The binder covers a patch of its target where an exposed β-strand edge runs between two helices. One helix presents a largely hydrophobic face, the other carries a pair of arginines, and an acidic loop leads into the strand. The target is an archaeal Roadblock/LAMTOR2 domain-containing protein, and the binder is a 124-residue nanobody.

Target sequence: MIEAALRTLTSTEEVQTVHFLEKDGFVIYAHGEEPVEEATTNMTRWQTLIETAEEKAMITLVMEHGYVILHPVGTRMLVVKCNRMANLGAIRTAIREVHWPA

Starting nanobody: EVQLVESGGGLVQPGGSLRLSCAASGFTFSSYIMSWVRQAPGKGLEWIGRIRSDGSTGYNPSLKSLVTISRDNSKNTLYLQMNSLRAEDTATYYCAKILVEYEGDFPIYIIDYWGQGTTVTVSS

Predicted complex (target, then binder):
Amino acid sequence: MIEAALRTLTSTEEVQTVHFLEKDGFVIYAHGEEPVEEATTNMTRWQTLIETAEEKAMITLVMEHGYVILHPVGTRMLVVKCNRMANLGAIRTAIREVHWPA
Amino acid sequence: EVQLVESGGGLVQPGGSLRLSCAASGFTFSSYIMSWVRQAPGKGLEWIGRIRSDGSTGYNPSLKSLVTISRDNSKNTLYLQMNSLRAEDTATYYCAKILVEYEGDFPIYIIDYWGQGTTVTVSS
Repeated sequence: MIEAALRTLTSTEEVQTVHFLEKDGFVIYAHGEEPVEEATTNMTRWQTLIETAEEKAMITLVMEHGYVILHPVGTRMLVVKCNRMANLGAIRTAIREVHWPA
Repeated sequence: EVQLVESGGGLVQPGGSLRLSCAASGFTFSSYIMSWVRQAPGKGLEWIGRIRSDGSTGYNPSLKSLVTISRDNSKNTLYLQMNSLRAEDTATYYCAKILVEYEGDFPIYIIDYWGQGTTVTVSS
């Protein structure tokens, strides 16, 4: 069910990882390859940033070799990591158009 | 080339005060929203606040009583004043450049550069 909702994102070539997280950092859904220790550290790092954002906006981090997009979903968080070839507009639209299961 | 260089960190006792600076270069500093974030050891990034080009500020509600963000556009410098410091304020502090874009009515925050950080240690 979550897999189907995220299929547009996970089927996009430039998307490297997709993570969907609970407030406490529990990984609800994961797609792509990332070392276990790095994934855990990154999820904690991103969750706190989203929780402290003033407007709860979608946040795009410009990294040396790509982008990380953070999107709050209620108390949960979607994290999309993509390479520099990505069409950010298309990815952001795909994120906003996800039909989240209850 | 955009550069953000934080300074002013160090060891301070509980209850003390500290002012951090961020020297900016390679962009029109006065035109951008600037922000402070921090990362305590073993913790995630915590957004402290931001300051708009006109000087208006917004803060993380949990930190609002401890911090003041200011900017000096003539010196391309961002400041973070911290007061009544506690052990839990021990962290590496980063300044960040923010671009805001809109897709319809939906705000997109883009953090395209941040510095190497300056470390603050609050220890009794």

The nanobody lays its third binding loop, CDR3, along the target's strand from Met58 to Val62, while its framework rests against the hydrophobic helix. Numbering runs sequentially along each chain and follows no antibody scheme. Every structure and binding outcome here is a computed prediction, and none has been measured. Each variant is compared with the incumbent, the best design up to that point.

## Variant 1: p.Ile111Phe

The binder's Ile111, in CDR3, makes backbone hydrogen bonds with target Thr60 and Val62 and rests against Leu61. The p.Ile111Phe variant is predicted to bind the target far better, and it becomes the incumbent.

Phenylalanine keeps those contacts and also reaches target Trp46, Leu49 and Ile59. The larger ring probably fills hydrophobic space between helix and strand, outweighing a lost contact between binder Trp47 and target Ala53.

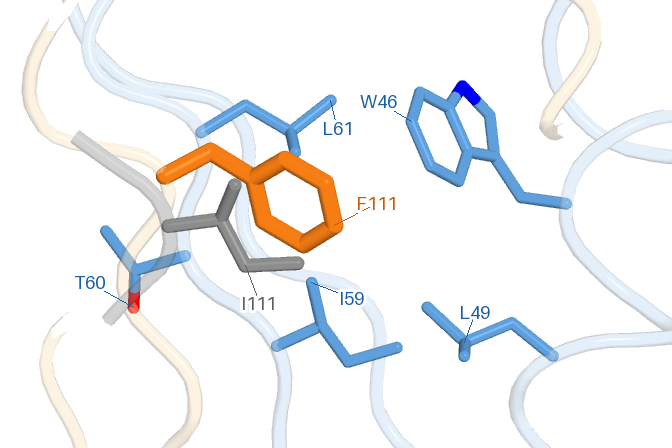
The p.Ile111Phe replacement, with the old side chain in gray, the new one in orange, and target Trp46, Leu49, Ile59, Thr60 and Leu61 in blue. Here and below, any dashes link polar atoms that lie close in one sampled model; the text goes by what most predictions agree on, which may be fewer bonds.

## Variant 2: p.Asp112Glu

Next along CDR3, Asp112 only grazes target Val62. With p.Asp112Glu, predicted affinity is far lower than the incumbent's, so aspartate stays.

Glutamate has the same charge and makes the same faint contact, so the interface does not explain the drop. Its extra methylene may disturb the base of the binder's own loop.

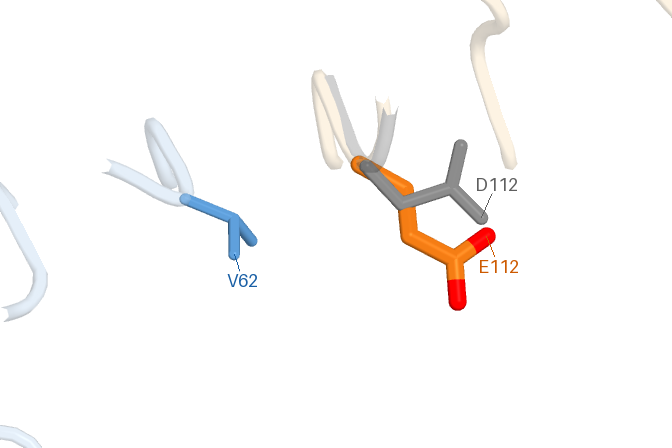
The p.Asp112Glu replacement beside target Val62.

## Variant 3: p.Asp112Thr

Here the same aspartate, at the fringe of target Val62, gives way to a neutral, branched side chain. Should the binder carry p.Asp112Thr, its affinity is expected to fall sharply, and the incumbent stands.

Threonine sits more closely against Val62, to no net benefit. A plausible reading is that the loop depends on both the charge and the short reach of aspartate.

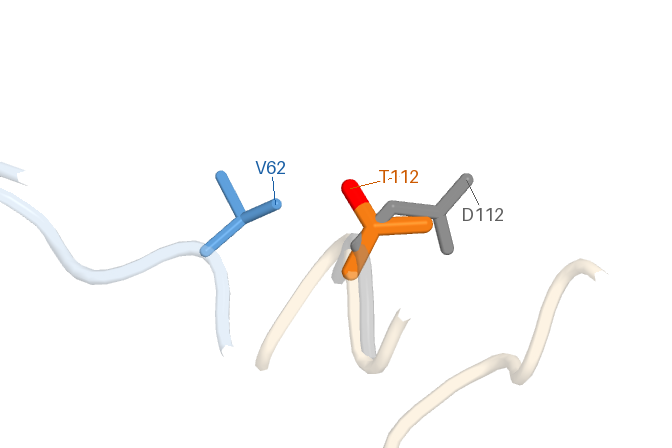
The p.Asp112Thr replacement next to target Val62.

## Variant 4: p.Asp112Tyr

This replacement puts an aromatic ring where Asp112 brushes target Val62. The p.Asp112Tyr variant is predicted to bind far worse and is set aside.

The modelled complex has no reliable arrangement, so there are no new contacts to interpret. The result is at least consistent with a structural role for aspartate.

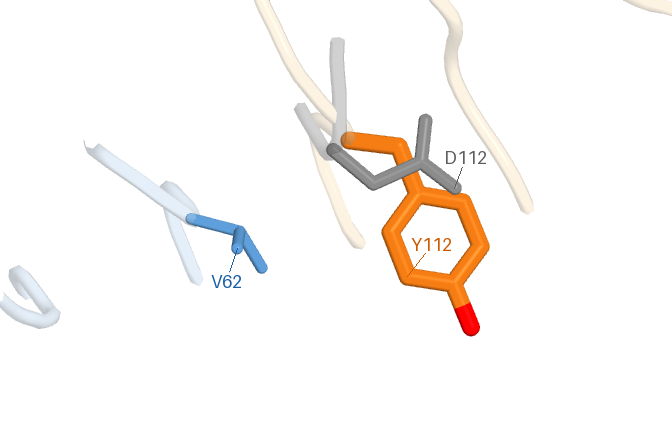
The p.Asp112Tyr replacement, shown with target Val62.

## Variant 5: p.Tyr109Glu

In CDR3, Tyr109 leans on target Ala57 and pairs its backbone with Met58 and Thr60. Computed affinity for p.Tyr109Glu is higher than the incumbent's, and the replacement is carried forward alongside Phe111.

Glutamate preserves those contacts, adds one with target Ala53 and hydrogen bonds to the backbone of Glu54. An acid beside an acidic loop may look unpromising, but backbone NH groups are good partners for a carboxylate, which may explain the gain. Elsewhere, binder Gly44 and Tyr102 gain hydrogen bonds to target Arg45 and Glu55 respectively, and binder Leu45 meets target Met63.

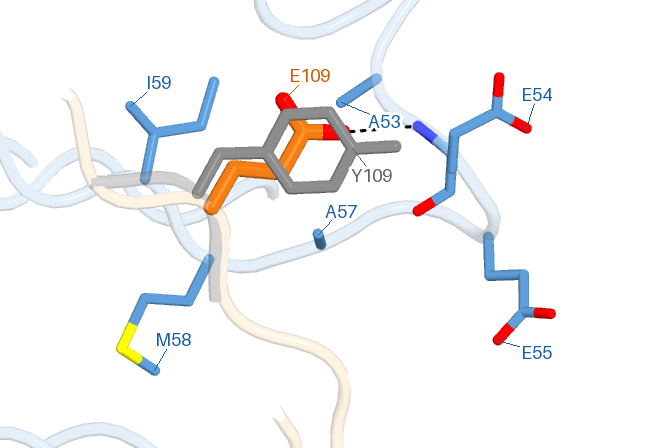
The p.Tyr109Glu replacement among target Ala53, Glu54, Glu55, Ala57, Met58 and Ile59.

## Variant 6: p.Ile108Asn

The neighboring CDR3 residue, Ile108, lies against target Arg92. If the binder takes on p.Ile108Asn, its predicted affinity drops steeply, so isoleucine remains.

This variant cannot be placed on the target with confidence. Arginine has a hydrocarbon stem beneath its charged tip, and small, polar asparagine may cover that stem poorly.

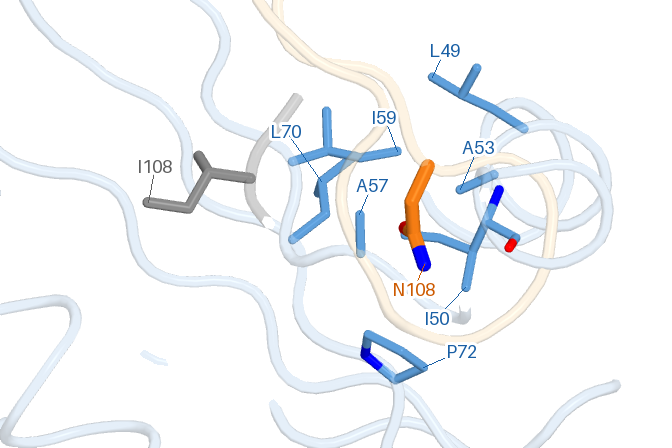
The p.Ile108Asn variant laid onto the incumbent's pose, with target residues including Leu49, Ile50, Ala53, Ala57 and Ile59.

## Variant 7: p.Asp112Tyr

Tyrosine is now tried in the binder that carries Glu109, where Asp112 still only skims target Val62. The p.Asp112Tyr variant is again predicted to bind far worse and is dropped.

This time the ring can be seen resting on Val62. The framework contacts also shift: binder Gly44 and Glu46 let go of target Arg45, while binder Leu45 leaves target Met63 and forms a backbone hydrogen bond with Arg45. Losing the aspartate may alter how the whole nanobody sits.

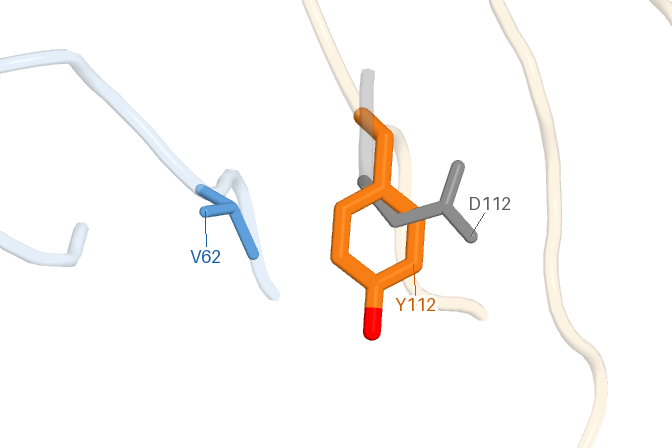
The p.Asp112Tyr replacement near target Val62.

## Variant 8: p.Pro107Ser

Pro107 in CDR3 touches target Glu55 and Ala57 and shares a backbone hydrogen bond with Met58. Against the incumbent, p.Pro107Ser has much lower modelled affinity, and proline is kept.

No dependable pose emerges, so the reason is uncertain. Proline restricts the backbone and may hold CDR3 ready to pair with the strand, which flexible serine would do less well.

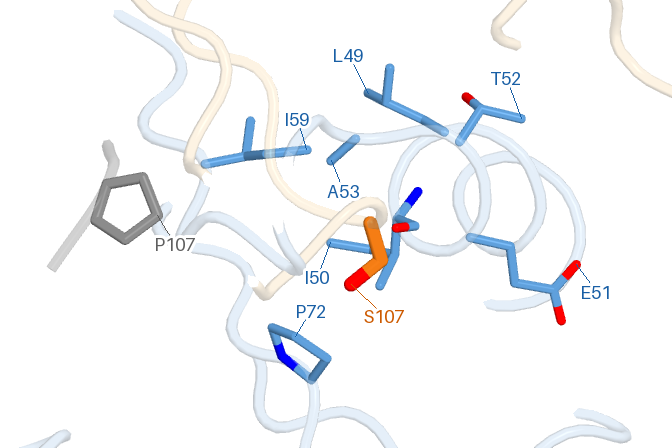
The p.Pro107Ser variant overlaid on the incumbent's pose, with target Leu49 through Ala53, Ile59 and Pro72.

## Variant 9: p.Ile108Glu

An acid now replaces binder Ile108, which contacts the positively charged target Arg92. Should the binder carry p.Ile108Glu, its affinity is predicted to fall, leaving the incumbent in place.

Glu108 stays against Arg92 and forms salt bridges with both Arg92 and Arg96. However, binder Glu103 loses its own bridges to that pair, though it now rests against Arg96. The design apparently swaps one charge partner for another and gives up a hydrophobic side chain in the process.

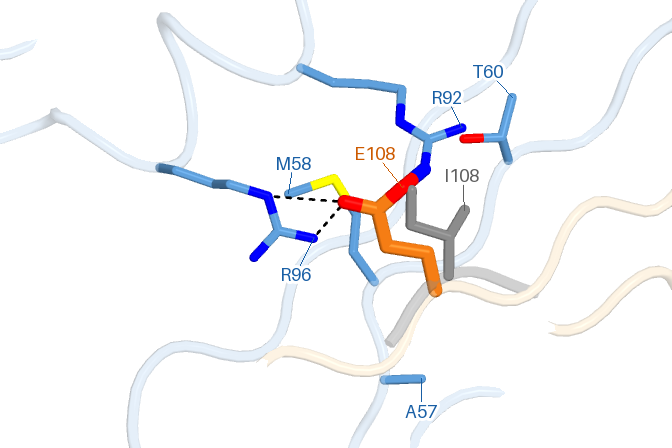
The p.Ile108Glu replacement with target Ala57, Met58, Thr60, Arg92 and Arg96.

## Variant 10: p.Asp112Met

Flexible, nonpolar methionine takes the place of Asp112 and its marginal contact with target Val62. The p.Asp112Met variant is computed to bind far worse and is not retained.

Methionine settles against Val62, and binder Glu103 and Phe106 gain contacts with target Arg96 and Met58 respectively. Binder Tyr102 loses its hydrogen bond to target Glu55. These shifts hardly account for so large a drop, which again suggests that aspartate matters within the nanobody itself.

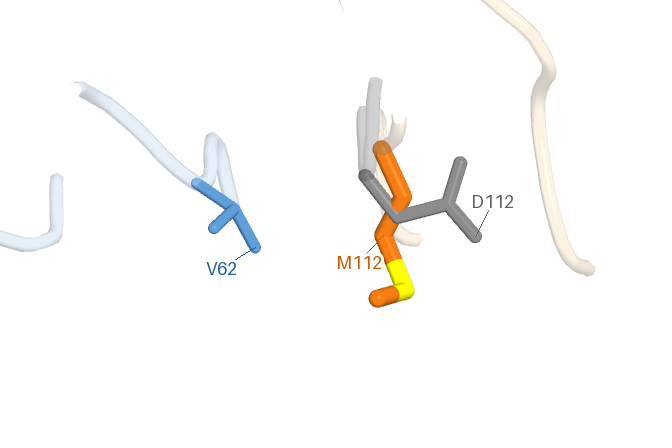
The p.Asp112Met replacement alongside target Val62.

## Variant 11: p.Asp105Gly

Asp105 sits in CDR3 with no lasting contact to the target. Predicted affinity with p.Asp105Gly is higher than the incumbent's, so Gly105 joins Glu109 and Phe111.

Glycine makes no stable contact either, leaving the gain unexplained by the interface. It might ease a turn in the loop, or relieve repulsion in an already acidic stretch of CDR3.

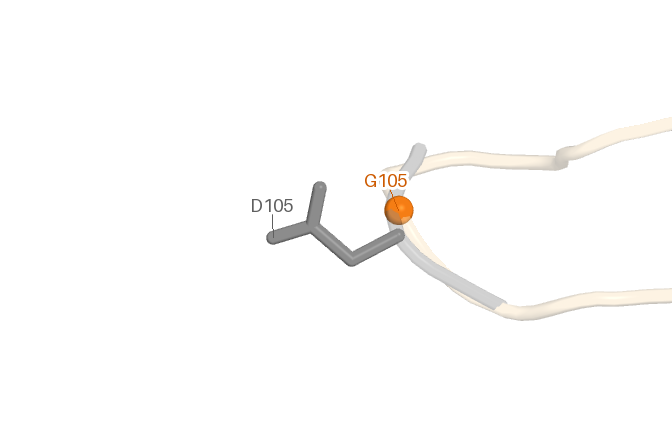
The p.Asp105Gly replacement, with no target residue near enough to be drawn.

## Variant 12: p.Glu109Tyr

This replacement restores the starting residue at binder position 109. Glutamate there touches target Ala53 and Ala57 and hydrogen bonds to the backbones of Glu54, Met58 and Thr60. If the binder carries p.Glu109Tyr, its affinity is expected to decline, so glutamate stays.

Tyrosine retains the strand pairing and the Ala57 contact but loses Ala53 and Glu54. Several framework contacts shift or disappear, and a new salt bridge from binder Arg50 to target Glu54 does not appear to compensate. The exchange favors glutamate in both directions, supporting the idea that its hold on the target loop matters.

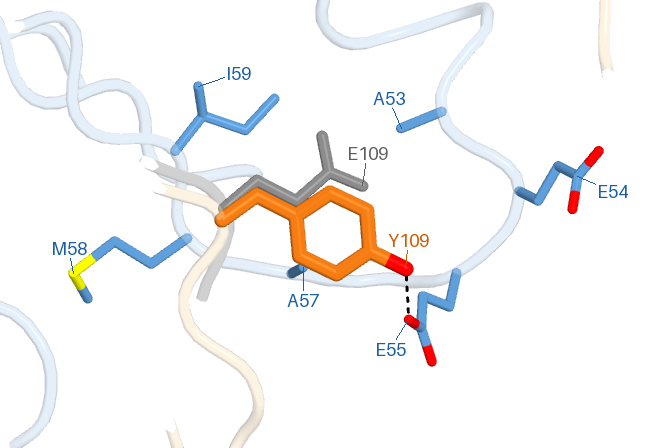
The p.Glu109Tyr replacement among target Ala53, Glu54, Glu55, Ala57, Met58 and Ile59.

## Variant 13: p.Arg50Ser

Arg50, in the binder's CDR2, makes only glancing contact with target Leu49, Thr52 and Ala53. The p.Arg50Ser variant is predicted to bind worse, and arginine is retained.

Serine has no persistent target contact, and binder Glu109 loses its hold on target Ala53 and Glu54. At target Arg45, a salt bridge from binder Glu46 replaces the hydrogen bond from binder Gly44. Arg50 may therefore act indirectly, its positive charge helping to position Glu109.

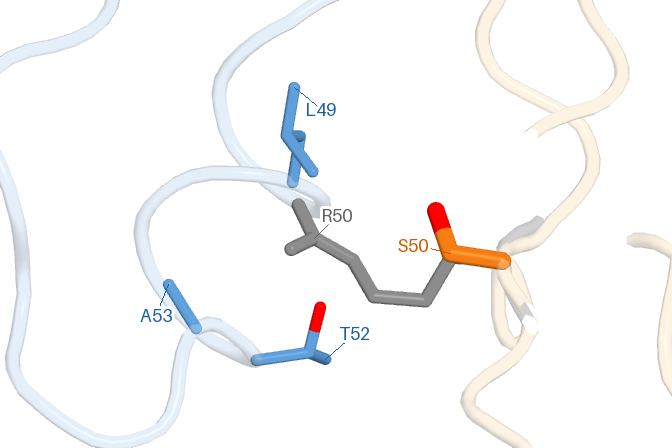
The p.Arg50Ser replacement facing target Leu49, Thr52 and Ala53.

## Variant 14: p.Tyr102Lys

Tyr102 in CDR3 hydrogen bonds to target Glu55. Modelled affinity for p.Tyr102Lys is similar to that of the incumbent, which keeps its place.

Despite its complementary charge, lysine scarcely reaches Glu55. The original hydrogen bond may be worth little, or a loose electrostatic attraction may make up for it.

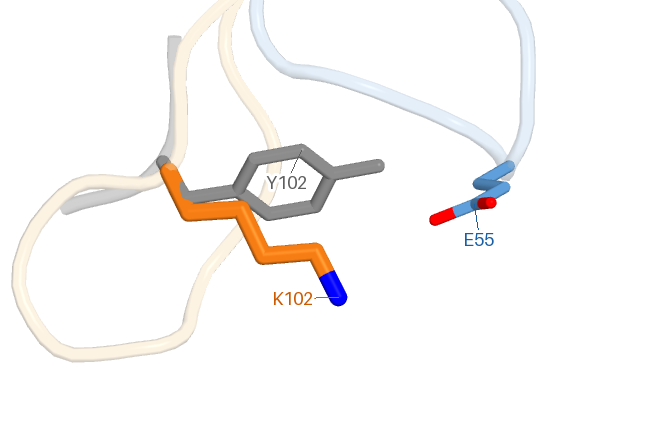
The p.Tyr102Lys replacement beside target Glu55.

## Variant 15: p.Glu103Trp

Glu103 in CDR3 lies against target Arg92 and forms salt bridges with it and Arg96. Should the binder carry p.Glu103Trp, its affinity is predicted to fall, so the incumbent is unchanged.

Tryptophan contacts target Gly89 and makes a backbone hydrogen bond to Arg96, but both salt bridges are gone. The framework also loses more contacts than it gains. Extra bulk seems a poor substitute for charge at this basic patch.

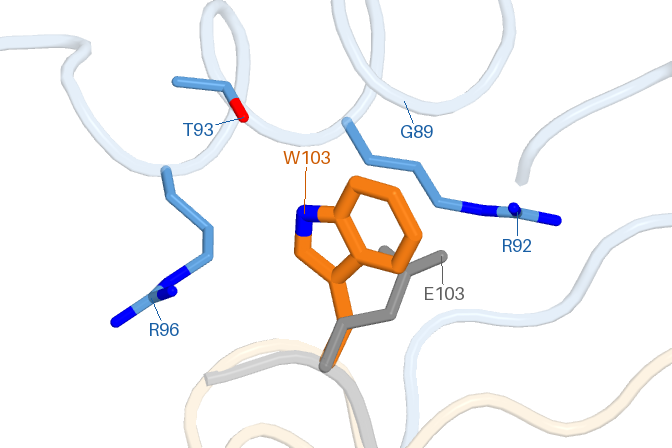
The p.Glu103Trp replacement with target Gly89, Arg92, Thr93 and Arg96.

## Variant 16: p.Ile108Leu

Binder Ile108, resting on target Arg92, is exchanged for its isomer. The p.Ile108Leu variant is predicted to bind about as well as the incumbent and is not adopted.

Leucine keeps the Arg92 contact and adds target Met58, with a mix of gains and losses elsewhere. Since asparagine and glutamate both fare worse here, hydrophobic character probably matters more than the exact branching.

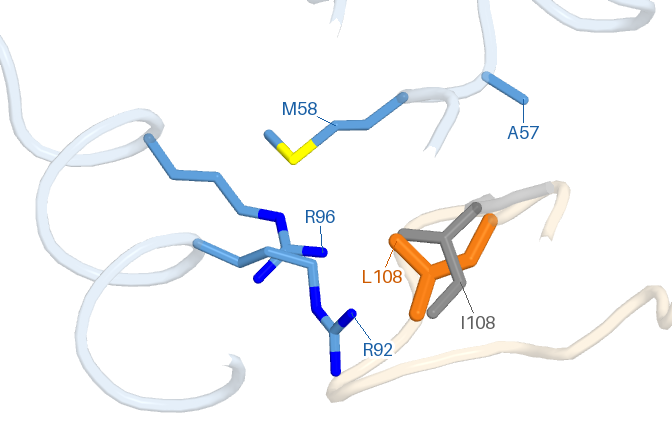
The p.Ile108Leu replacement with target Ala57, Met58, Arg92 and Arg96.

## What the target wants

The best design overall is p.Asp105Gly/p.Tyr109Glu/p.Ile111Phe. It is predicted to bind far better than the starting nanobody, and its interface is modelled with confidence.

Final nanobody: EVQLVESGGGLVQPGGSLRLSCAASGFTFSSYIMSWVRQAPGKGLEWIGRIRSDGSTGYNPSLKSLVTISRDNSKNTLYLQMNSLRAEDTATYYCAKILVEYEGGFPIEIFDYWGQGTTVTVSS

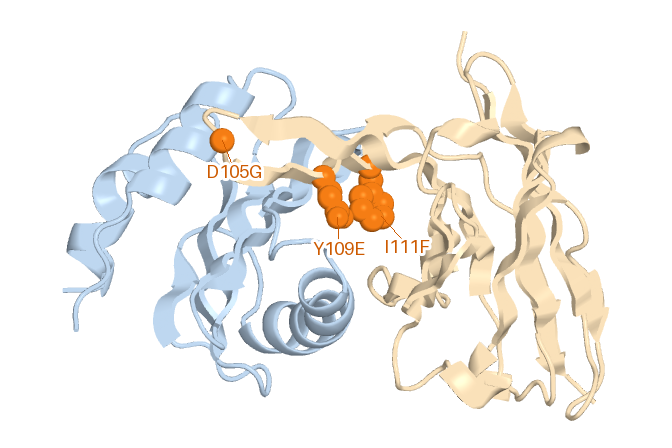
The whole final complex, with the target in pale blue, the binder in pale orange and the p.Asp105Gly/p.Tyr109Glu/p.Ile111Phe positions as orange spheres.

The predictions favor a CDR3 whose backbone, at positions 107, 109 and 111, pairs with the target strand from Met58 to Val62. Along that stretch they prefer proline at 107, a hydrophobic side chain at 108 against target Arg92, glutamate at 109 reaching the backbone of target Glu54, and phenylalanine at 111 among target Leu49, Ile59 and Leu61. An acid at binder position 103 answers target Arg92 and Arg96, while framework Leu45, Trp47 and Trp114 cover the hydrophobic helix and nearby strand.

They also favor binder residues that make little or no target contact: Arg50, Gly105 and especially Asp112, where every alternative tried is predicted to bind far worse. Position 102 is more forgiving and accepts lysine. The changes to avoid, on these predictions, are a polar residue at 108, serine in place of Pro107, trading the salt bridges of Glu103 for bulk, and giving up Asp112 for closer contact with the target.